Substitutions in a minibinder against a rosid cullin neddylation domain

The target was a cullin neddylation domain-containing protein from rosids, possibly just one domain of it. Its site was a mostly helical surface, edged by strands and loops, where hydrophobic patches lay among polar and basic side chains.

Target sequence: MRRIKIPLPPVDERKKASEDVDKDRRYETDAAIVRIIKGRRVLGYQQLVSECVQKLSLIFKPDIKEIKKRIKDLITREYLERDKENPTMFRYLA

The starting binder had 65 residues, forming three helices and a tail: QEELSDDELFRRFIRFLRQFNREYERQGISVEEYNREFRKALRRFAKRYGLPDEFVELFLGFDDQ

The predicted pose of the binder on its target:
């Protein structure tokens, strides 16, 4: 039997729900970045972020700091790399 | 500066991004020209709507941000 008088979980469970939302947003952000770079093969940072923001805006308001964190992580995981001759550009690796 | 809600500002920002990229694709300009023109356009947008310099710099540069 659910208790309607307590419509929201305790503060700790609301923090857990927020963390689940954050994980979903990271997944969507990673997917957007990979889809964009896979289709373009090579593009600059500014265009990558612009297209990522536009694509994610259909789902949620993206955070540019998070997009940059996801790009850095994807580079570490070798999904893309910075171009050696022009480090403002990214190249798809996989 | 115009008085806009956060939602209205966000919608105008997305429209700005979409319009700029549509024009870029139509013109077929180089990446270097894209970066130069985007930087100018974004700074004008930010000045018009009072966006923080930190937001602009996050969009313009990957390193140290």
């Amino acid at each position: 039997m659910r208790r309607i008088k307590i419509p929201l979980p305790p503060v700790d469970e609301r923090k857990k729900a927020s963390e689940d939302v954050d994980k979903d947003r990271r997944y969507e952000t990673d997917a957007a970045i990979v889809r964009i770079i896979k289709g373009r093969r090579v593009l600059g940072y500014q265009q990558l972020v612009s297209e990522c923001v536009q694509k994610l805006s259909l789902i949620f308001k993206p955070d540019i700091k998070e997009i940059k964190k996801r790009i850095k992580d994807l580079i570490t995981r070798e999904y893309l790399e910075r171009d050696k001759e022009n480090p403002t550009m990214f190249r798809y690796l996989a | 500066q115009e008085e806009l809600s956060d939602d209205e500002l966000f919608r105008r920002f997305i429209r700005f991004l979409r319009q700029f990229n549509r024009e870029y694709e139509r013109q077929g300009i180089s990446v270097e020209e894209y970066n130069r023109e985007f930087r100018k356009a974004l700074r004008r947008f930010a000045k018009r709507y009072g966006l923080p310099d930190e937001f602009v710099e996050l969009f313009l540069g990957f390193d140290d941000q």

All structures and outcomes here were computed, with no affinity measurement behind them. Substitutions are always in the binder, and the partners a binder residue touches are always the target's.

The first trial was Phe10→Glu/Gln65→Trp. Phe10, in helix 1, lay against the target's Ser57, Lys61 and Pro62, while the terminal Gln65 grazed Lys72. I'd call the pair a heavy loser for predicted binding. Glu10 took over the binder's Asp7 salt bridge to Lys61 but left Ser57 and Pro62. Trp65 entered the target pocket already used by binder Phe62, which lost Ile71. Either disturbance could have been responsible.

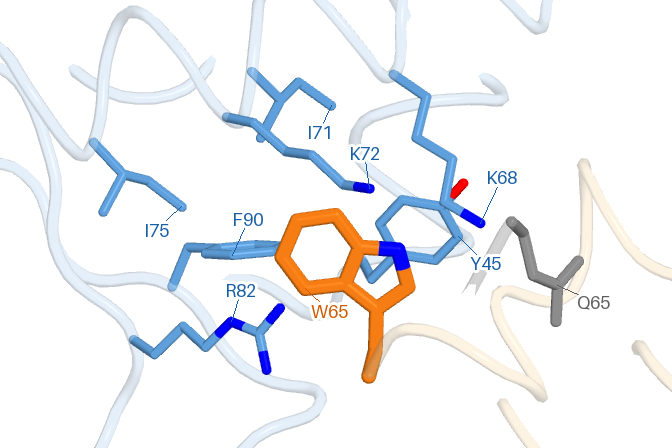
Gln65→Trp near target Tyr45, Ile71 and Phe90, with the old binder overlaid on the new pose (old side chain gray, new orange, target residues blue). The close-ups each come from a single predicted structure, whose polar contacts are dashed; a bond that most other predictions lack is treated as absent in the text.

Phe38→Tyr/Gln65→Arg changed a helix 2 ring resting on target Gln46, along with the terminus near Lys72. This binder was predicted to engage less tightly than the working design, still the starting sequence. Tyr38 reached Ser50 as binder Phe59 lost it, and Arg65 found no lasting partner. Perhaps the added hydroxyl crowded the interface.

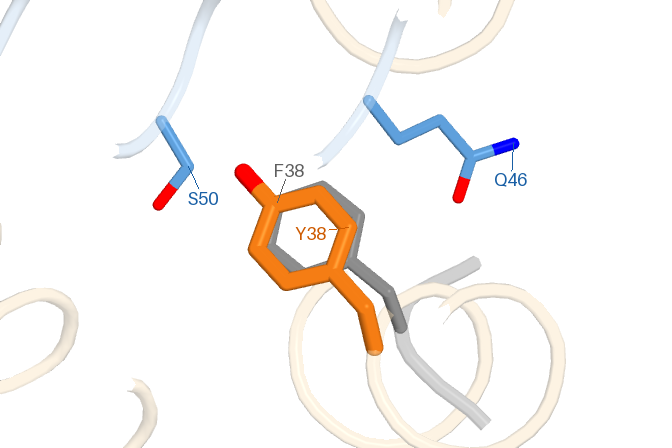
Phe38→Tyr beside target Gln46 and Ser50.

Next came Phe59→Tyr/Phe62→Gln. Phe59, in helix 3, covered target Val49, Ser50, Val53 and Ile64; Phe62, in the tail, filled the pocket of Tyr45, Ile71, Lys72, Ile75, Arg82 and Phe90. The pair greatly weakened modelled binding. Tyr59 lost Ser50 and Val53, and Gln62 kept only Tyr45, suggesting that these greasy surfaces suited the more polar replacements poorly.

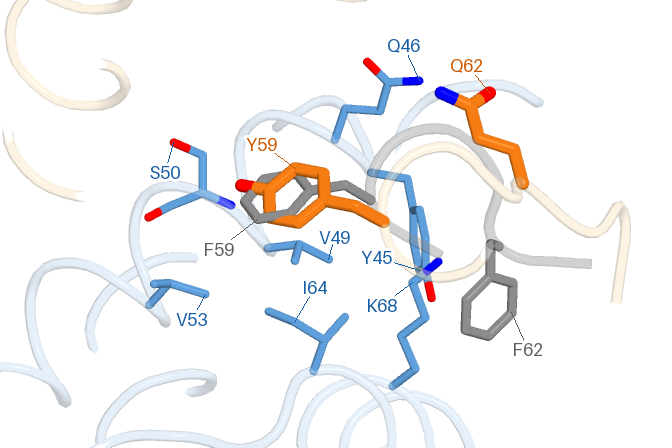
Phe59→Tyr/Phe62→Gln with target Tyr45, Val49, Val53 and Ile64.

Phe10→Leu/Val31→Glu altered the ring over target Ser57, Lys61 and Pro62, and a helix 2 valine touching Met89. It compromised predicted affinity. Glu31 kept Met89 and hydrogen-bonded to the Gly44 backbone, while Leu10 lost Ser57. Reduced packing, or the cost of stripping water from a carboxylate, may have outweighed the new bond.

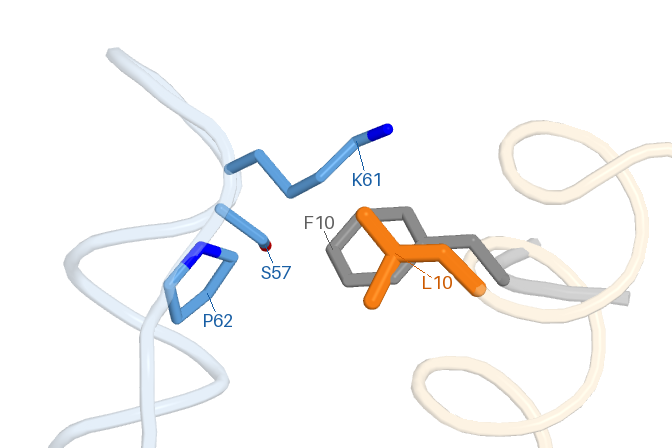
Phe10→Leu beside target Ser57, Lys61 and Pro62.

Val31→His/Phe38→Met replaced helix 2 contacts with target Met89 and Gln46, respectively. I'd call it a predicted winner, and it became the working design. His31 lay against both Gly44 and Met89, whereas Met38 only brushed Gln46 and Ser50. Elsewhere, binder Phe55 gained Ile64 and binder Asp64 paired with Lys72. The binder may have seated better, though neither substitution could be credited alone.

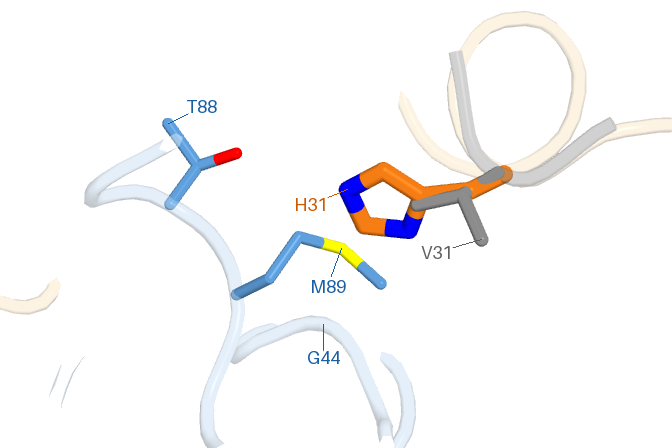
Val31→His with target Gly44, Thr88 and Met89.

Phe62→Pro/Asp64→Ser exchanged the ring in the pocket and a tail acid paired with target Lys68 and Lys72. The resulting binder was expected to hold far less tightly. Neither new residue kept a stable contact, and neighbouring Gly61 and Asp63 lost their links to the target's Lys68 and Arg82. Proline probably both vacated the pocket and redirected the tail.

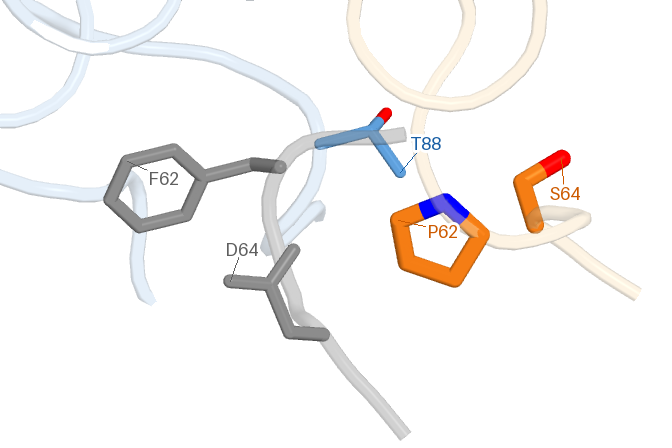
Phe62→Pro/Asp64→Ser with target Thr88, the old binder overlaid on the new pose.

In Leu58→Asp/Asp64→Ser, the same tail acid changed together with a helix 3 leucine that touched target Lys65 and made a backbone hydrogen bond to Tyr45. This strengthened predicted binding, and both substitutions were carried forward. Asp58 kept those contacts, touched Ile64 and formed salt bridges with Lys65 and Lys68; Ser64 hydrogen-bonded to Lys68. An acid may meet these lysines more profitably from a helix than from a mobile tail. Ser64's presence here also implicated proline in the previous result.

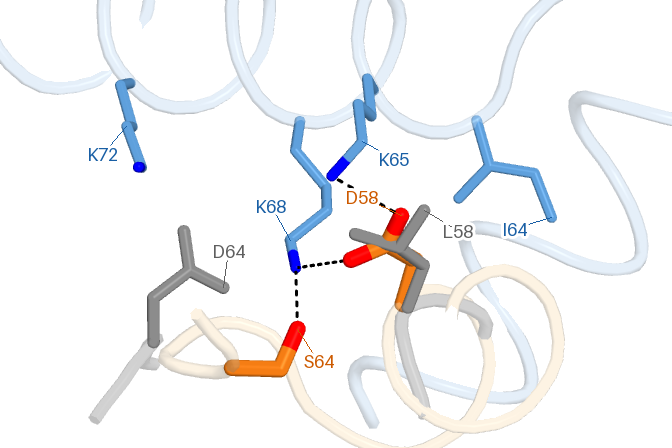
Leu58→Asp/Asp64→Ser with target Ile64, Lys65, Lys68 and Lys72.

Arg18→Gln/Phe55→Asn involved a helix 1 arginine skimming target Gln54 and a helix 3 ring on Ile64. Computed affinity fell. Gln18 settled against Gln54, but Asn55 held nothing steadily, and binder Phe62 lost its packing against Lys68. Losing hydrophobic cover over Ile64 was a plausible cost.

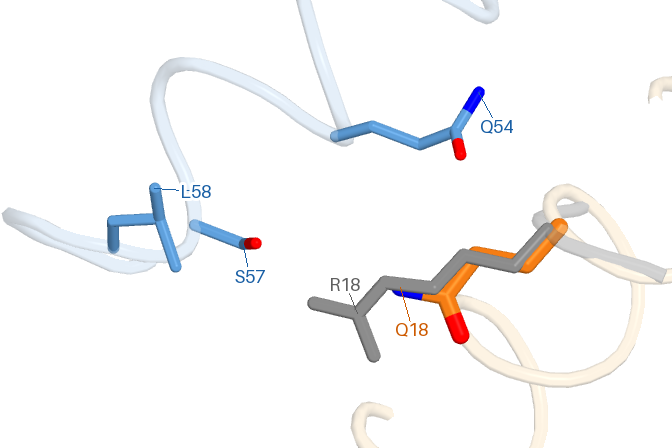
Arg18→Gln near target Gln54, Ser57 and Leu58.

Phe62→Tyr/Gln65→Ser added a hydroxyl to the pocket ring and shortened the now unengaged terminus. On the prediction, I'd call this a loser. Tyr62 stayed in the pocket but lost target Ile75 and Lys68, including the backbone hydrogen bond to the latter, while Ser65 remained free. The hydroxyl probably kept the ring from seating as before.

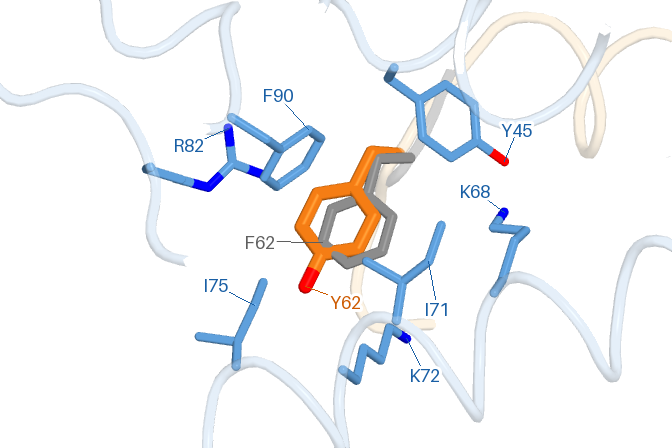
Phe62→Tyr among target Tyr45, Lys68, Ile75 and Phe90.

Tyr24→Met/Phe62→Pro changed a helix 1 tyrosine lying on target Gln47, plus the pocket ring. This binder was modelled as engaging far less tightly than the working design. Both positions lost steady contact, and binder Gly61 again let go of Lys68. Seeing this twice suggested that proline could not anchor the tail.

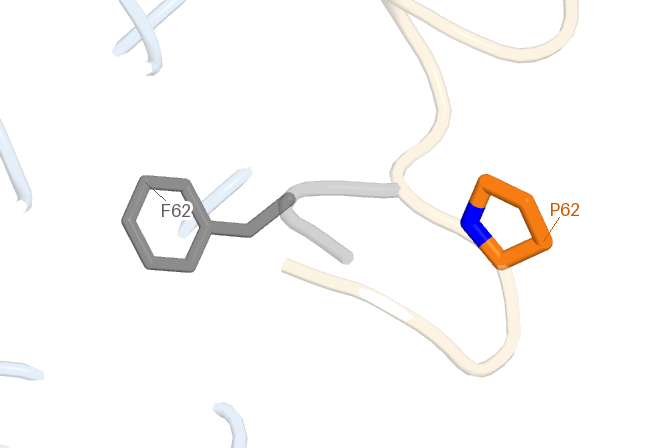
Phe62→Pro, with the old binder overlaid on the new pose and no target residue near enough to draw.

Glu54→Lys/Ser64→Trp replaced a helix 3 acid paired with target Lys65 and the serine bonded to Lys68. It weakened predicted binding. Lys54 had no regular partner, and binder Asp58 also lost Lys65, consistent with charge repulsion. Trp64 spread over Tyr45, Ile71, Lys72, Ile75 and Phe90, but binder Gly61 lost its bond to Lys68, hinting at a distorted tail.

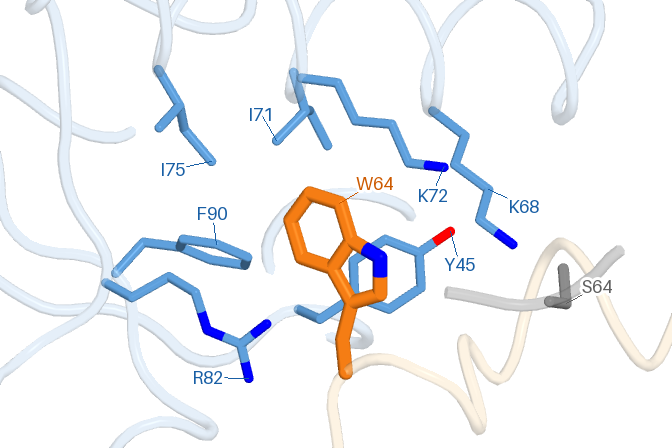
Ser64→Trp near target Tyr45, Ile71 and Phe90, the old binder overlaid on the new pose.

Leu17→Val/Phe62→Trp shortened a helix 1 residue spanning target Ser50, Val53 and Gln54, and enlarged the pocket ring. Expected affinity suffered. Val17 reached only Ser50, and binder Ile14 lost Val53. Trp62 retained the pocket contacts but not the backbone bond to Lys68. Thinner helix packing or a shifted tail could each explain this.

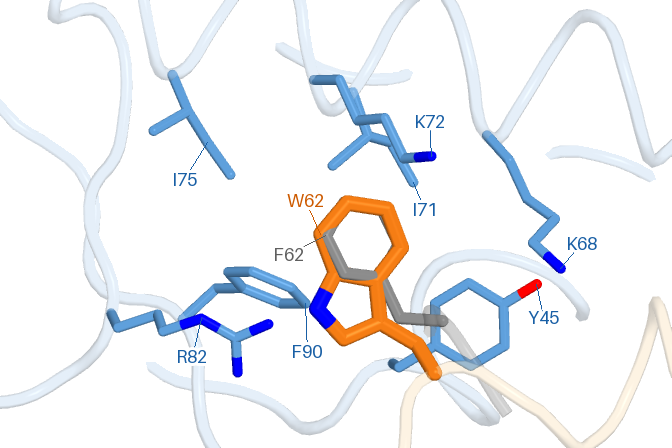
Phe62→Trp among target Tyr45, Lys68, Ile71 and Phe90.

Asn21→Trp/Ser64→Leu exchanged small polar residues in helix 1 and the tail, hydrogen-bonded to target Ser50 and Lys68 respectively. I'd call it a predicted loser by a wide margin. Trp21 merely grazed Arg40 and Glu51, and binder Glu25 lost its salt bridge to Arg40. Leu64 met Tyr45, Lys68 and Lys72 and made a backbone bond to Arg82, apparently too little to repay the lost polar interactions.

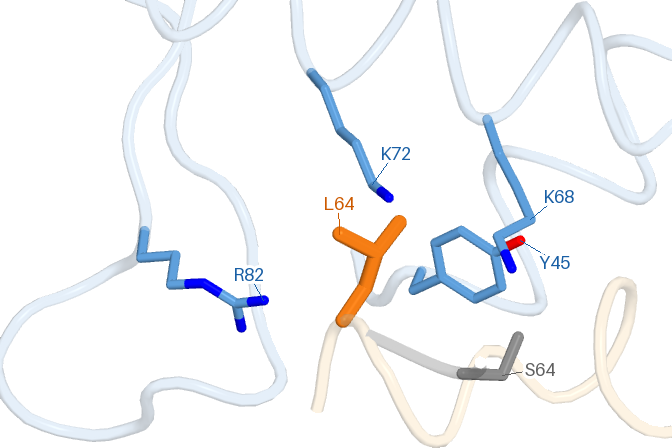
Ser64→Leu near target Tyr45, Lys68, Lys72 and Arg82, the old binder overlaid on the new pose.

Phe13→Leu/Glu54→Pro altered a helix 1 ring that just reached target Val53, and the acid paired with Lys65. The binder was predicted to grip much more loosely. Leu13 brushed Ile64 and Pro54 lost Lys65, although helix 2 gained hydrogen bonds to Gln47 and Asn86. Beyond the missing salt bridge, proline may have disturbed helix 3, or leucine the binder's core.

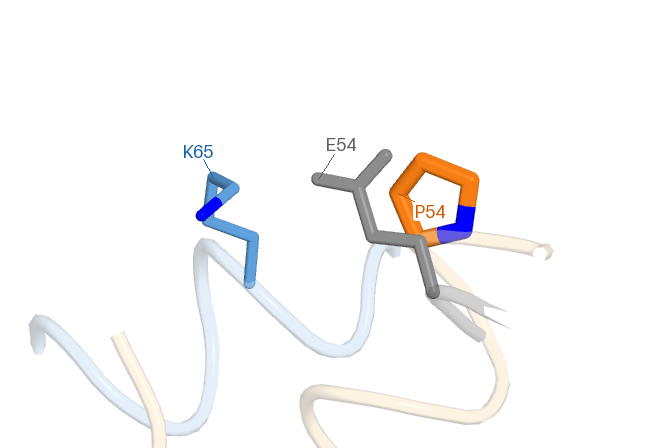
Glu54→Pro near target Lys65.

Phe10→Leu/Gly61→Ile revisited the ring by target Ser57 and changed the tail glycine bonded to Lys68. It left modelled binding about the same and was not kept. Leu10 again lost Ser57, and binder Asp7 lost Lys61. Ile61 preserved the bond to Lys68, presumably because that required only its backbone.

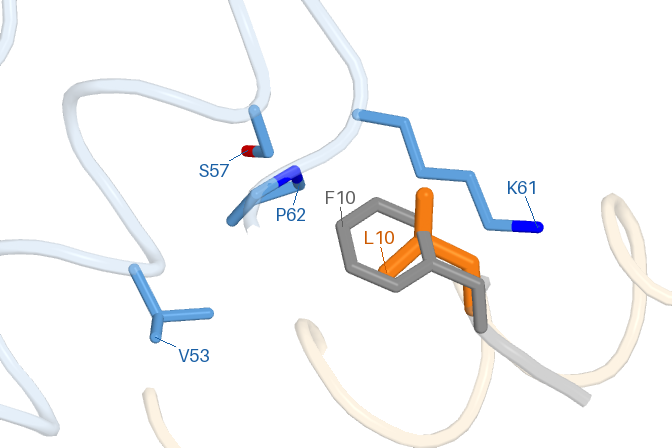
Phe10→Leu with target Val53, Ser57, Lys61 and Pro62.

Arg18→Tyr/Glu54→Asp changed the light contact with target Gln54 and shortened the acid facing Lys65. It roughly spared predicted affinity, and the working design stood. Tyr18 remained marginal and Asp54 lost Lys65. New hydrogen bonds, from binder Asn21 to Gln54 and from the binder's Ser64 backbone to Lys68, may have compensated.

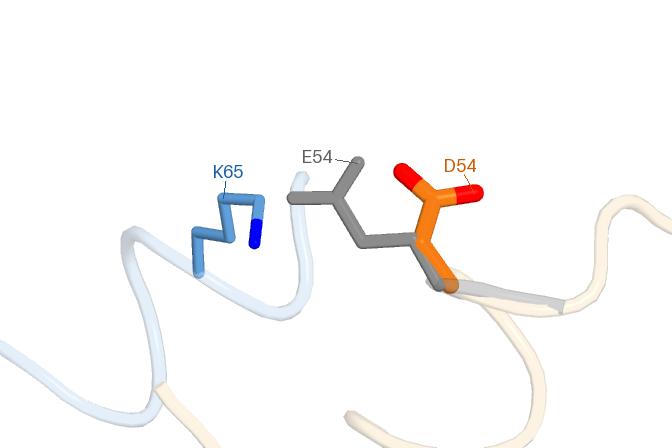
Glu54→Asp near target Lys65.

Phe10→Asp/Arg39→His replaced the ring on target Ser57, Lys61 and Pro62, and a helix 2 arginine skimming Gln46. I'd call this a severe loser for computed binding. His39 stayed peripheral, while Asp10 touched only Lys61, taking over the salt bridge from binder Asp7. As with glutamate, a charge pair seemed a poor exchange for nonpolar packing.

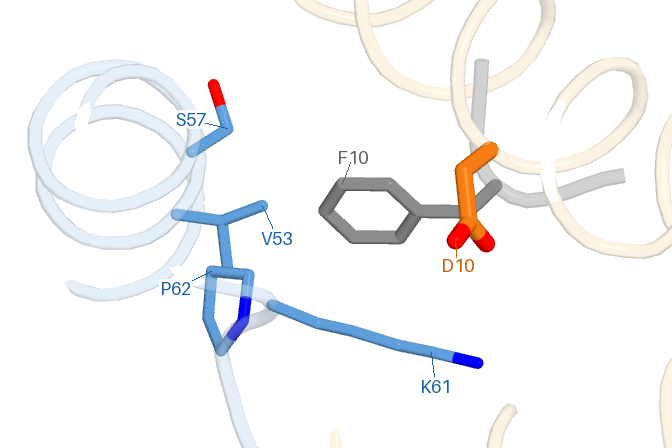
Phe10→Asp with target Val53, Ser57, Lys61 and Pro62.

Tyr34→Ser/Leu60→Ser changed a helix 2 ring lying across target Gln46 and Gln47, and a tail residue making a backbone bond to Gln46. This binder was expected to engage less tightly. Ser60 kept that bond, but Ser34 scarcely reached Gln46, and binder Glu25 lost Arg40. New helix 1 packing on Val53 and Ile64 apparently could not make up the difference.

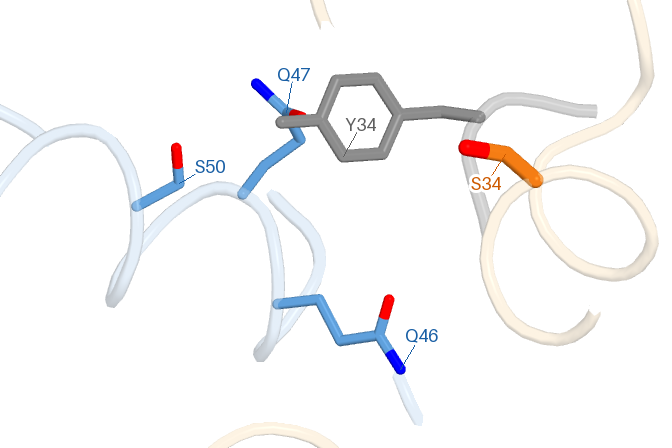
Tyr34→Ser beside target Gln46, Gln47 and Ser50.

Phe10→Trp/Ser64→Glu enlarged the ring by target Ser57 and put an acid in place of the serine bonded to Lys68. Predicted binding was essentially unchanged, and neither was adopted. Trp10 traded Ser57 for Val53, Glu64 only grazed Lys68, and binder Asp7 and Ile14 lost Lys61 and Val53, respectively. Gains and losses probably cancelled.

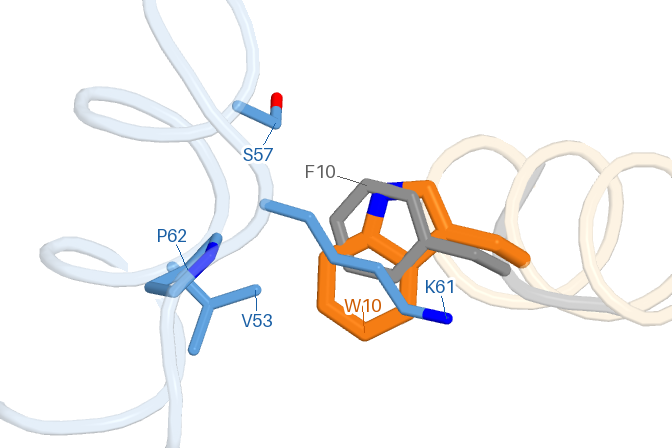
Phe10→Trp with target Val53, Ser57, Lys61 and Pro62.

The best design overall carried Val31→His/Phe38→Met/Leu58→Asp/Asp64→Ser. It was predicted to bind better than the start, with a confidently modelled interface.

Final sequence: QEELSDDELFRRFIRFLRQFNREYERQGISHEEYNREMRKALRRFAKRYGLPDEFVEDFLGFDSQ

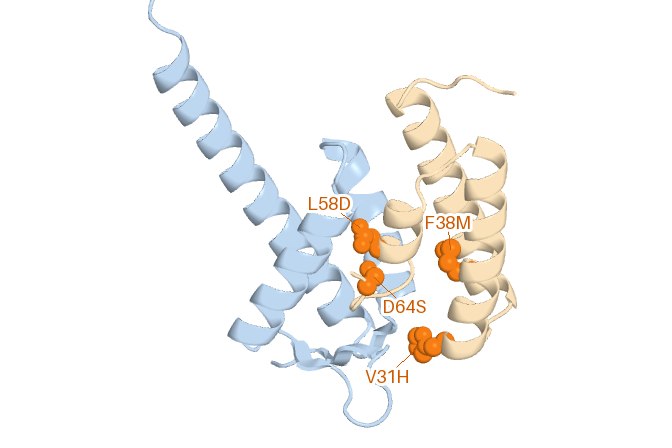
The final complex, with the target pale blue, the binder pale orange and side chains differing from the start as orange spheres.

The predictions favored phenylalanine at binder position 62, in the target pocket around Tyr45, Ile71, Ile75 and Phe90. They also favored hydrophobic cover from binder Leu17, Phe55 and Phe59, an aromatic Tyr34, and a sizeable nonpolar residue at position 10, where leucine and tryptophan each appeared in a neutral pair. Around this packing, the preferred binder had histidine at 31 with methionine at 38, small hydrogen-bonding residues at 21 and 64, and acids at 54 and 58 facing the target's Lys65 and Lys68 patch.

They argued against acids at binder position 10, lysine at 54, proline at 54 or 62, and bulky hydrophobic residues at 64 or 65 that might compete for the pocket. Because every trial changed two residues, each single-position preference remains an inference.